Q: What chemical problem does this site pose?

A: The target, a Vps52 C-terminal domain-containing protein from seed plants, presents a mostly helical surface where leucine, methionine and tyrosine lie among polar and charged side chains. A binder must cover the oily parts while accommodating their polar neighbours. All structures and outcomes here are computed predictions, not laboratory measurements.

Q: The target sequence is: MFSRPKQQTIFLINNYDMILAVLKEAGTEGGKTQLQFEELLKSNTTVFVEELLLEHFNDLIRFVKTRAGEETSSSSERPVTVNEVEPLVKDFASRWKGTIEVMHKDVITSFSNFLCGMEILKAALTQLLLYYTRLSDCIKRIGGGSALNKELVSISSIMYEIKKYSRTF

The starting binder, an 87-residue minibinder, is: NDDEADRLALEAFLLMLEIESMLRRGPSEEEADEIIEAMEEYFEVFDRYIEVEGEDPDEADAKMKEVFTENPEKFEEALEELRRRRR

This is the structural model for those sequences.
Amino acid sequence: MFSRPKQQTIFLINNYDMILAVLKEAGTEGGKTQLQFEELLKSNTTVFVEELLLEHFNDLIRFVKTRAGEETSSSSERPVTVNEVEPLVKDFASRWKGTIEVMHKDVITSFSNFLCGMEILKAALTQLLLYYTRLSDCIKRIGGGSALNKELVSISSIMYEIKKYSRTF
Amino acid sequence: NDDEADRLALEAFLLMLEIESMLRRGPSEEEADEIIEAMEEYFEVFDRYIEVEGEDPDEADAKMKEVFTENPEKFEEALEELRRRRR
Repeated sequence: MFSRPKQQTIFLINNYDMILAVLKEAGTEGGKTQLQFEELLKSNTTVFVEELLLEHFNDLIRFVKTRAGEETSSSSERPVTVNEVEPLVKDFASRWKGTIEVMHKDVITSFSNFLCGMEILKAALTQLLLYYTRLSDCIKRIGGGSALNKELVSISSIMYEIKKYSRTF
Repeated sequence: NDDEADRLALEAFLLMLEIESMLRRGPSEEEADEIIEAMEEYFEVFDRYIEVEGEDPDEADAKMKEVFTENPEKFEEALEELRRRRR
């Protein structure tokens, strides 16, 4: 077991966020204790974001972390091929909007502070955009990858969809 | 008002180019926050553009990209503006 259960991470984030709100109301901003809880909140948020993405975009993320880096490394013994990435491109193109909606619902049901949840969702969707950009760049470097260019979802389309979930009033 | 709409469209397009550049560099943790800030600015500018132009958001987005990517003169104007701001 290499990571905490998702529910434990959610519990910690909710509690650290509440503690920080109490500390700020008490006028102890910038103190050593507050800084420690901010670091704990940040580290647990980072864990949650990665786990959430792995839950919903597993194959994309595994490819980017293992194969896309090898494409730019001289140590790769097996070059990345079109056949390897084509399923990733097509799967993303067909399901990305619906999956982001599922992620949104997951976040809003997990976190008691709505603004905290929206910041977490924004971080998750930004990290997703980073992973997808790595896939897109990898495809431009492989032999025959240009055949997939028309099937790639544009960065601007993803940003437009993210905008729908990041509008806080 | 055509002049305000044109200015907002240019600003949104420049922010889009900046964001794409940041994404392709493969940002560190510190640069990830910068990307989020740039996206929030892009969303605000685009909302103002839609408000002034009065168009459907999907159509406005497609139109903005068409103007700058399919018109060499407009694309060159955007690049020149980007260079000027880099000062």

What happens with Asp47→Glu in the binder's second helix, where aspartate forms a salt bridge with target Lys163?

A: The modelled interface deteriorates, and the starting binder remains the working design. The variant has no reliable placement, so its contacts cannot explain why. Since the charge is conserved, side-chain length may matter here.

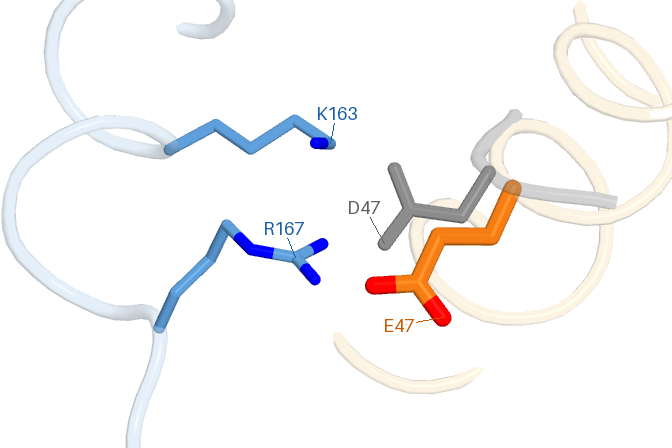
Asp47→Glu, overlaid on the earlier pose near target Lys163 and Arg167, with the old side chain gray, the new one orange and target residues blue. These views use one predicted model apiece and draw its polar contacts as dashes; a bond that most other predictions lack is treated as absent in the text.

Q: What about Pro57→Tyr in the third helix, where proline rests against target Tyr160?

A: It is expected to help, and this becomes the working design. Tyrosine keeps the Tyr160 contact and hydrogen-bonds to the backbone of target Ser156, although binder Phe46 loses touch with Tyr160. The larger aromatic ring plausibly covers this patch better than proline.

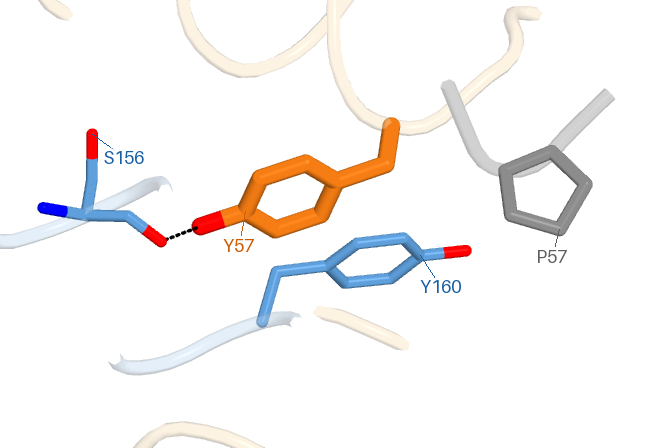
Pro57→Tyr beside target Ser156 and Tyr160.

Q: Consider Leu23→Gln, Arg24→Leu, Tyr42→Val and Asp61→Asn together. On the target, Leu23 touches Leu129, Leu130 and Thr133; Arg24 touches Asp137; Tyr42 touches Met159; and Asp61 hydrogen-bonds to Ser156.

A: This design is far inferior by the score and is dropped. No dependable pose emerges. Putting a polar amide against two leucines and shrinking a ring beside methionine could both cost hydrophobic packing, but the four effects cannot be separated.

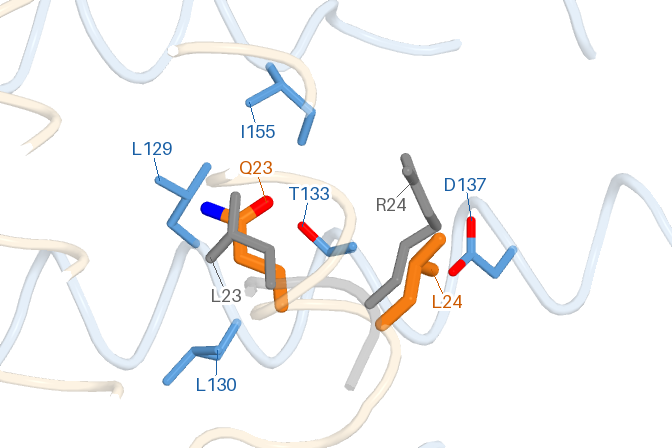
Leu23→Gln and Arg24→Leu, overlaid on the earlier pose near target Leu129, Leu130, Thr133, Asp137 and Ile155.

Q: How do Ile35→Leu, Asp47→Glu, Tyr57→Phe and Lys65→Tyr fare? Ile35 lies against target Thr126 and Leu130, Asp47 pairs with Lys163, Tyr57 meets Tyr160 and the Ser156 backbone, and Lys65 hydrogen-bonds to Ser156.

A: The modelled interface deteriorates sharply, so none is kept. The binder's position is too uncertain to read contacts from. Glu47 is unfavorable alone and may contribute, while the shares of the others are unknown.

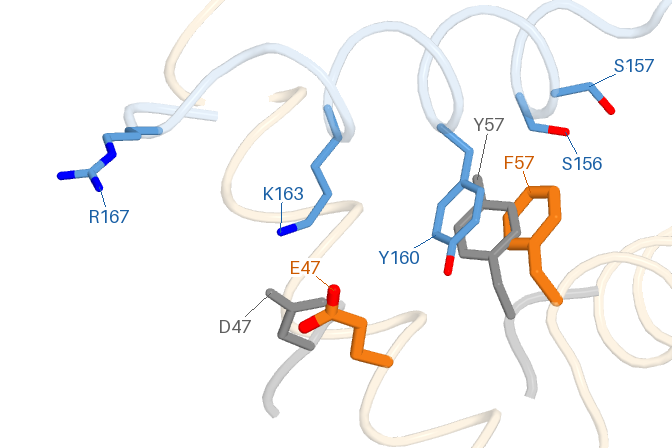
Tyr57→Phe and Asp47→Glu with target Ser156, Ser157, Tyr160, Lys163 and Arg167.

Q: And Arg24→Ile alone, in the first helix, where arginine leans on target Asp137?

A: The score is essentially unchanged, and the working design stays. Isoleucine also touches Asp137, while binder Met39 trades target Thr126 for Leu129 and Ile162. A positive charge seems dispensable at position 24.

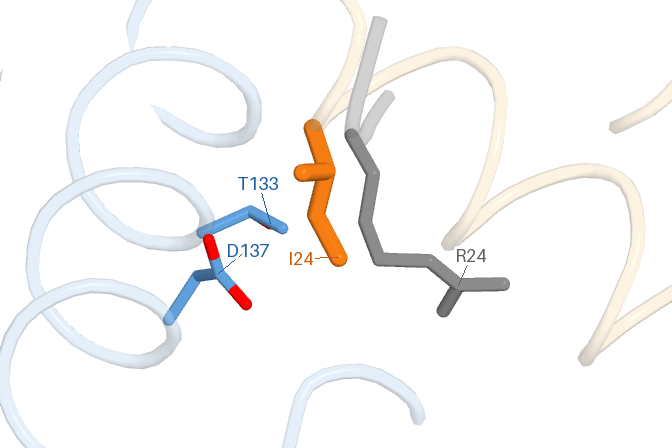
Arg24→Ile near target Thr133 and Asp137.

Q: What follows from Leu23→Gln, Glu40→Thr, Glu44→Leu and Asp47→Glu? Leu23 sits on target Leu129, Leu130 and Thr133, Glu40 and Asp47 form salt bridges with target Lys122 and Lys163 respectively, and Glu44 has no consistent partner.

A: The combination is expected to hurt badly and is discarded. The prediction settles on no trustworthy arrangement. Both designs with Gln23 fare poorly, which fits a need for a nonpolar residue there, but Glu47 and the other changes confound that reading.

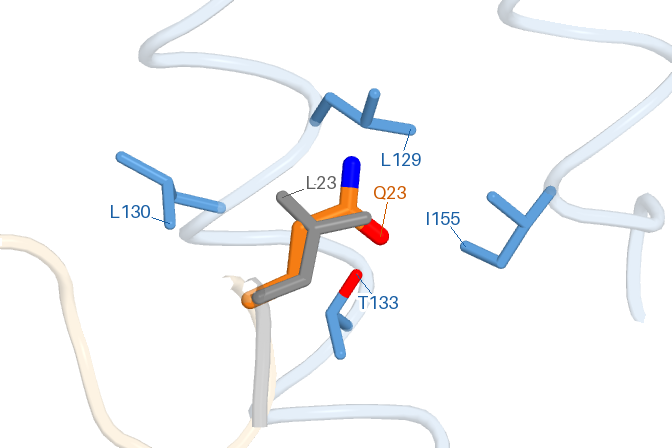
Leu23→Gln, overlaid on the earlier pose near target Leu129, Leu130, Thr133 and Ile155.

Q: In the first helix, Met16 contacts target Ser156 and Met159. What does Met16→Leu do?

A: The modelled interface improves, and Leu16 joins Tyr57 in the working design. Leucine keeps both partners, and binder Glu20 gains contact with target Ile155. With so little changed, the reason is uncertain; a less flexible side chain that suits helices may settle more neatly here.

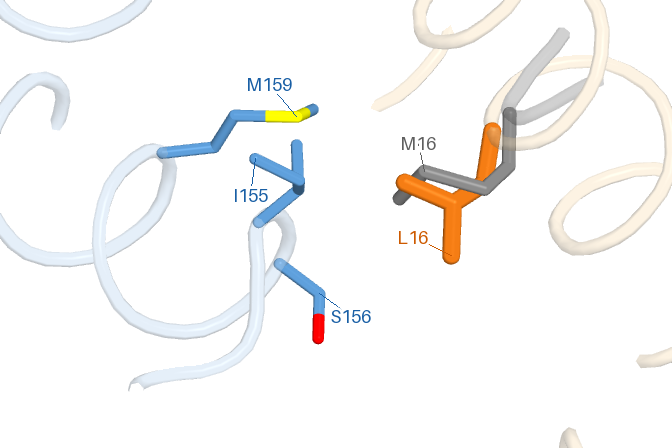
Met16→Leu among target Ile155, Ser156 and Met159.

Q: Take Arg24→Thr, Tyr42→Met, Phe43→Glu and Tyr57→Leu. Arg24 forms a salt bridge with target Asp137 but lies near the like-charged Lys140. Tyr42 and Phe43 touch target Met159, Phe43 also reaches Lys163, and Tyr57 engages Ser156 and Tyr160.

A: By the score this is greatly inferior, and it goes no further. No clear binding pose is found. Stripping aromatic rings from around target Met159 and Tyr160 while adding a charge there is a plausible cause, though no single mutation can be blamed.

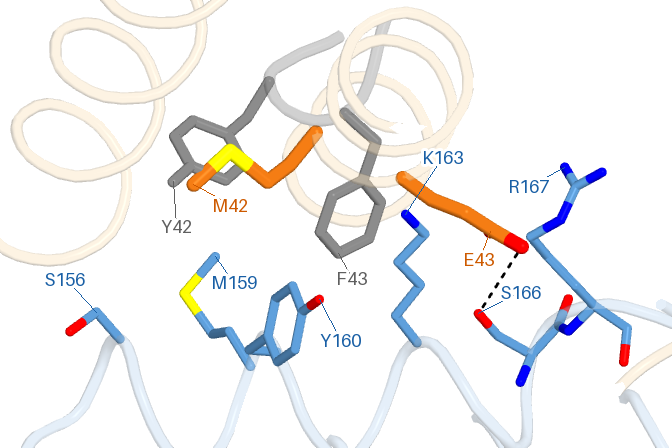
Phe43→Glu and Tyr42→Met with target Ser156, Met159, Tyr160, Lys163, Ser166 and Arg167.

Q: What does Arg24→Ile do with Leu16 present, when arginine pairs with target Asp137 close to Lys140?

A: It again makes little predicted difference and is not adopted. Isoleucine still touches Asp137. Binder Glu20 gains a salt bridge to target Lys140 and Met39 reaches Leu129, while Leu16 loses Met159. Giving up an attraction may be offset by relieving a repulsion.

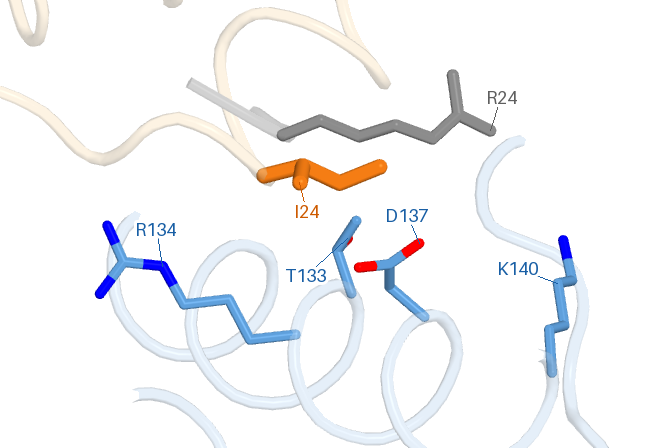
Arg24→Ile near target Thr133, Arg134, Asp137 and Lys140.

Q: How about Met39→Ile, Asp47→Glu, Tyr57→Met and Asp61→Glu? Their target partners are Met159 for Met39, Lys163 for Asp47, Ser156 and Tyr160 for Tyr57, and Ser156 for Asp61.

A: A large deterioration of the modelled interface follows, and the set is rejected. Ile39 still touches Met159, Glu47 keeps the salt bridge, and Glu61 keeps the hydrogen bond. Met57 holds Tyr160 but loses the Ser156 backbone bond. Binder Leu16, Glu20 and Arg24 also lose packing, suggesting that similar side chains can preserve their own contacts yet disturb the overall fit.

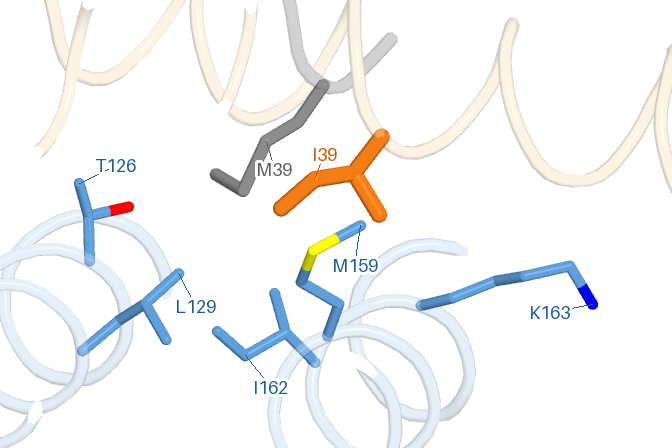
Met39→Ile among target Thr126, Leu129, Met159, Ile162 and Lys163.

Q: Suppose Ile19→Phe, Glu29→Tyr, Asp47→Asn and Lys65→Tyr are combined. Ile19 contacts target Met159, Glu29 grazes Lys42 and Thr46, Asp47 pairs with Lys163, and Lys65 bonds to Ser156.

A: That is expected to hurt, so the working design stands. The rings do find target partners: Phe19 meets Leu129, Ile155 and Met159; Tyr29 meets Thr46, Val49 and Ala123; and Tyr65 meets Ser154. Binder Glu30 also pairs with target Lys42. However, Asn47 only brushes Lys163, binder Glu40 loses its salt bridge, and binder Asp33 approaches the like-charged target Glu119. These electrostatic costs may outweigh the added packing.

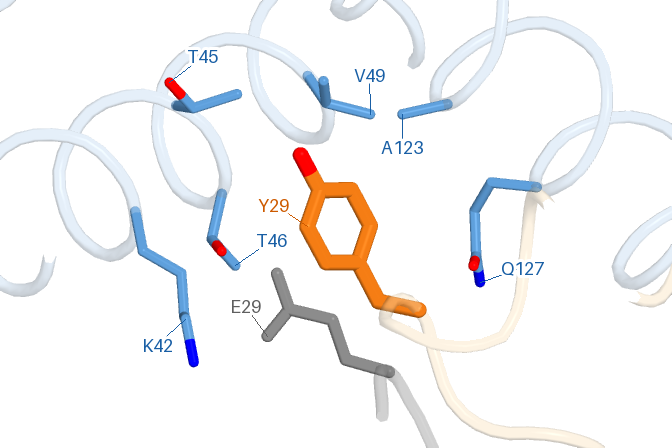
Glu29→Tyr near target Lys42, Thr45, Thr46, Val49, Ala123 and Gln127.

Q: Ile36, in the second helix, rests on target Lys122 and Thr126. What comes of Ile36→Tyr?

A: The modelled interface holds about level, and the mutation is set aside. Tyrosine touches the same residues. Binder Met39 gains target Ile162, while Glu40 loses its salt bridge to Lys122. There appears to be room for a ring, with gains and losses roughly cancelling.

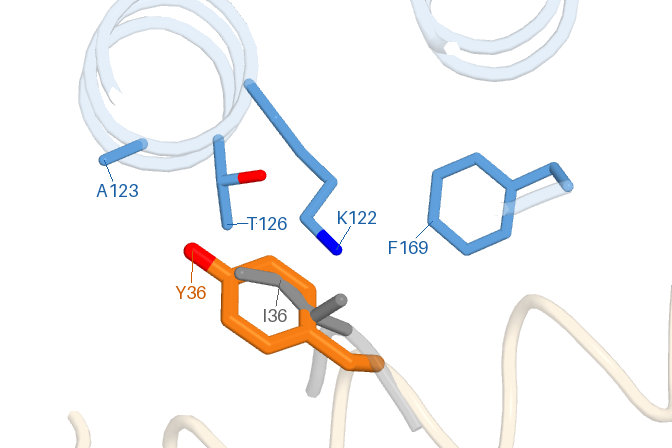
Ile36→Tyr with target Lys122, Ala123, Thr126 and Phe169.

Q: What of Arg25→Lys, Asp47→Glu, Tyr57→Phe and Lys65→Arg? Arg25 skims target Arg134, Asp47 pairs with Lys163, Tyr57 packs against Tyr160 and bonds to the Ser156 backbone, and Lys65 also bonds to Ser156.

A: The design is inferior by the score and is not retained. Lys25 has no lasting contact, Glu47 keeps the salt bridge, and Arg65 keeps the hydrogen bond. Phe57 packs against Ser156 and Tyr160 without the backbone bond. These modest differences do not explain the decline, although Glu47's result alone makes it a suspect.

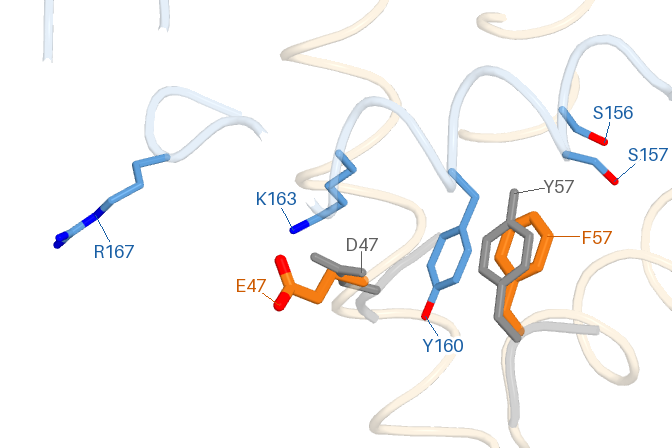
Tyr57→Phe and Asp47→Glu beside target Ser156, Ser157, Tyr160, Lys163 and Arg167.

Q: And Ile19→Gly, Glu29→Trp, Glu30→Ile and Phe43→Leu? Ile19 and Phe43 both contact target Met159, Phe43 also touches Lys163, Glu29 lightly meets Lys42 and Thr46, and Glu30 has no regular partner.

A: They are expected to hurt considerably and are left behind. Trp29 spreads over target Thr46, Val49, Ala123 and Gln127, Ile30 grazes Lys42, and Leu43 touches Met159, Tyr160 and Lys163. Gly19 almost loses Met159. Glycine may leave a gap and destabilize the helix, which packing at the edge might not repay, but its effect is not isolated.

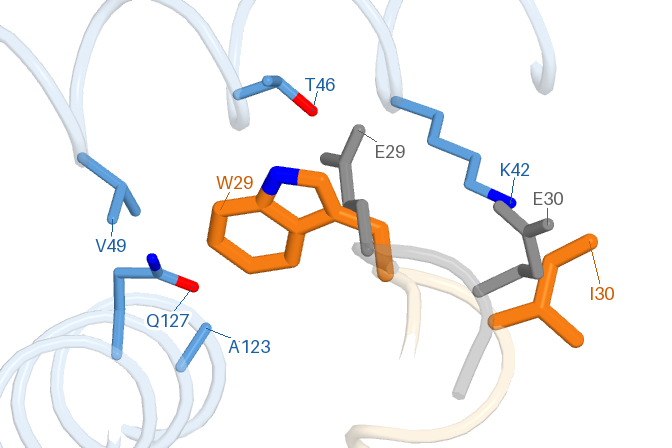
Glu29→Trp and Glu30→Ile near target Lys42, Thr46, Val49, Ala123 and Gln127.

Q: How do Arg24→Ile, Ile36→Tyr, Ala38→Leu and Tyr57→Phe do together? Arg24 pairs with target Asp137 near Lys140, Ile36 touches Lys122 and Thr126, Ala38 makes no stable target contact, and Tyr57 engages Ser156 and Tyr160.

A: The result is superior by the score, and all four enter the working design. Ile24 packs against target Thr133 and Asp137, with a backbone hydrogen bond to Arg134. Tyr36 adds a hydrogen bond to Thr126, Phe57 covers Ser156, Ser157 and Tyr160, and Leu38 stays off the target. Binder Tyr42 now bonds to Ser156 in place of Lys65, and Glu40 loses its salt bridge.

Ile24 and Tyr36 are each neutral alone, and the other two never appear alone, so the credit belongs to the combination, perhaps through a slightly different seating. Tyr57's hydroxyl appears unnecessary in this setting.

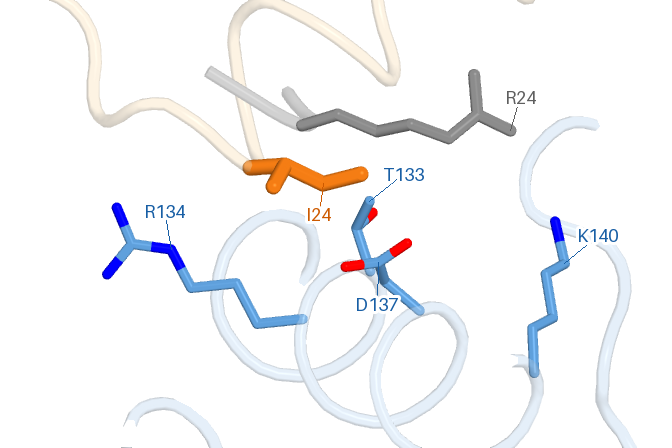
Arg24→Ile with target Thr133, Arg134, Asp137 and Lys140.

Q: Met39, in the second helix, now touches target Met159, Ile162 and Phe169. What is the effect of Met39→Leu?

A: The modelled interface deteriorates, so methionine stays. Leucine retains only Met159, and binder Tyr42 loses target Ser156 and Tyr160, although binder Leu16, Ile35 and Lys65 regain contacts. Methionine's long, unbranched chain probably reaches into this hydrophobic patch in a way that branched ones cannot.

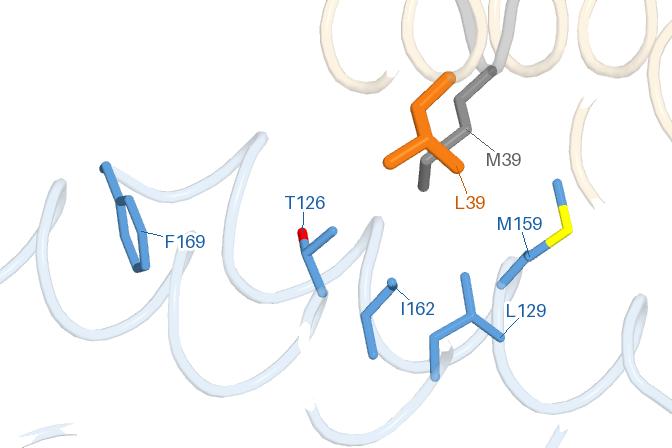
Met39→Leu among target Thr126, Leu129, Met159, Ile162 and Phe169.

Q: What about Glu40→Ala, where glutamate lies against target Phe169?

A: It is expected to be about neutral, and Glu40 remains. Alanine still touches Phe169, suggesting that this contact relies on atoms near the backbone rather than on the carboxylate.

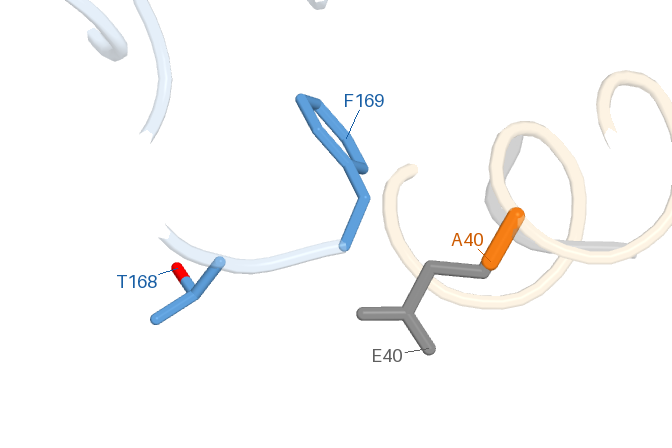
Glu40→Ala near target Thr168 and Phe169.

Q: Which design comes out best overall?

A: The one carrying Met16→Leu, Arg24→Ile, Ile36→Tyr, Ala38→Leu and Pro57→Phe, the last by way of tyrosine. It is far superior to the start by the score, and its interface is predicted with confidence.

Its sequence is: NDDEADRLALEAFLLLLEIESMLIRGPSEEEADEIYELMEEYFEVFDRYIEVEGEDFDEADAKMKEVFTENPEKFEEALEELRRRRR

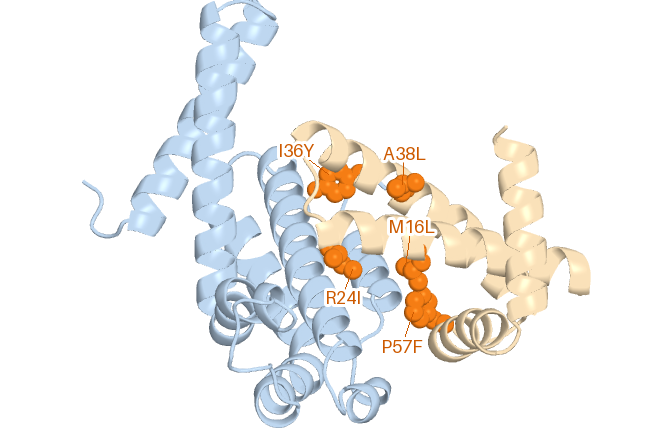
The final complex, with the target pale blue, the binder pale orange and side chains that differ from the start as orange spheres.

Q: What does this target want from a binder?

A: The predictions favor hydrophobic coverage of two patches. Around target Met159 and Tyr160, they favor an aromatic ring at binder position 57, flexible methionine at 39 and leucine at 16, supported by Ile19, Tyr42, Phe43 and Phe46. Against target Leu129, Leu130 and Thr133, they favor keeping nonpolar Leu23, though the evidence for Leu23 and those supporting residues comes from contacts or combined mutations.

At the rim, they favor short, acidic Asp47 facing target Lys163, while binder Asp61 and Lys65 supply hydrogen bonds to target Ser154. Position 24 accepts arginine or isoleucine, 36 isoleucine or tyrosine, and 40 glutamate or alanine.

They disfavor glutamate at 47 and leucine at 39. More tentatively, they argue against polar groups or glycine in the hydrophobic patches, removing the central aromatic rings, and relying on a bulky ring at 29 to offset losses elsewhere.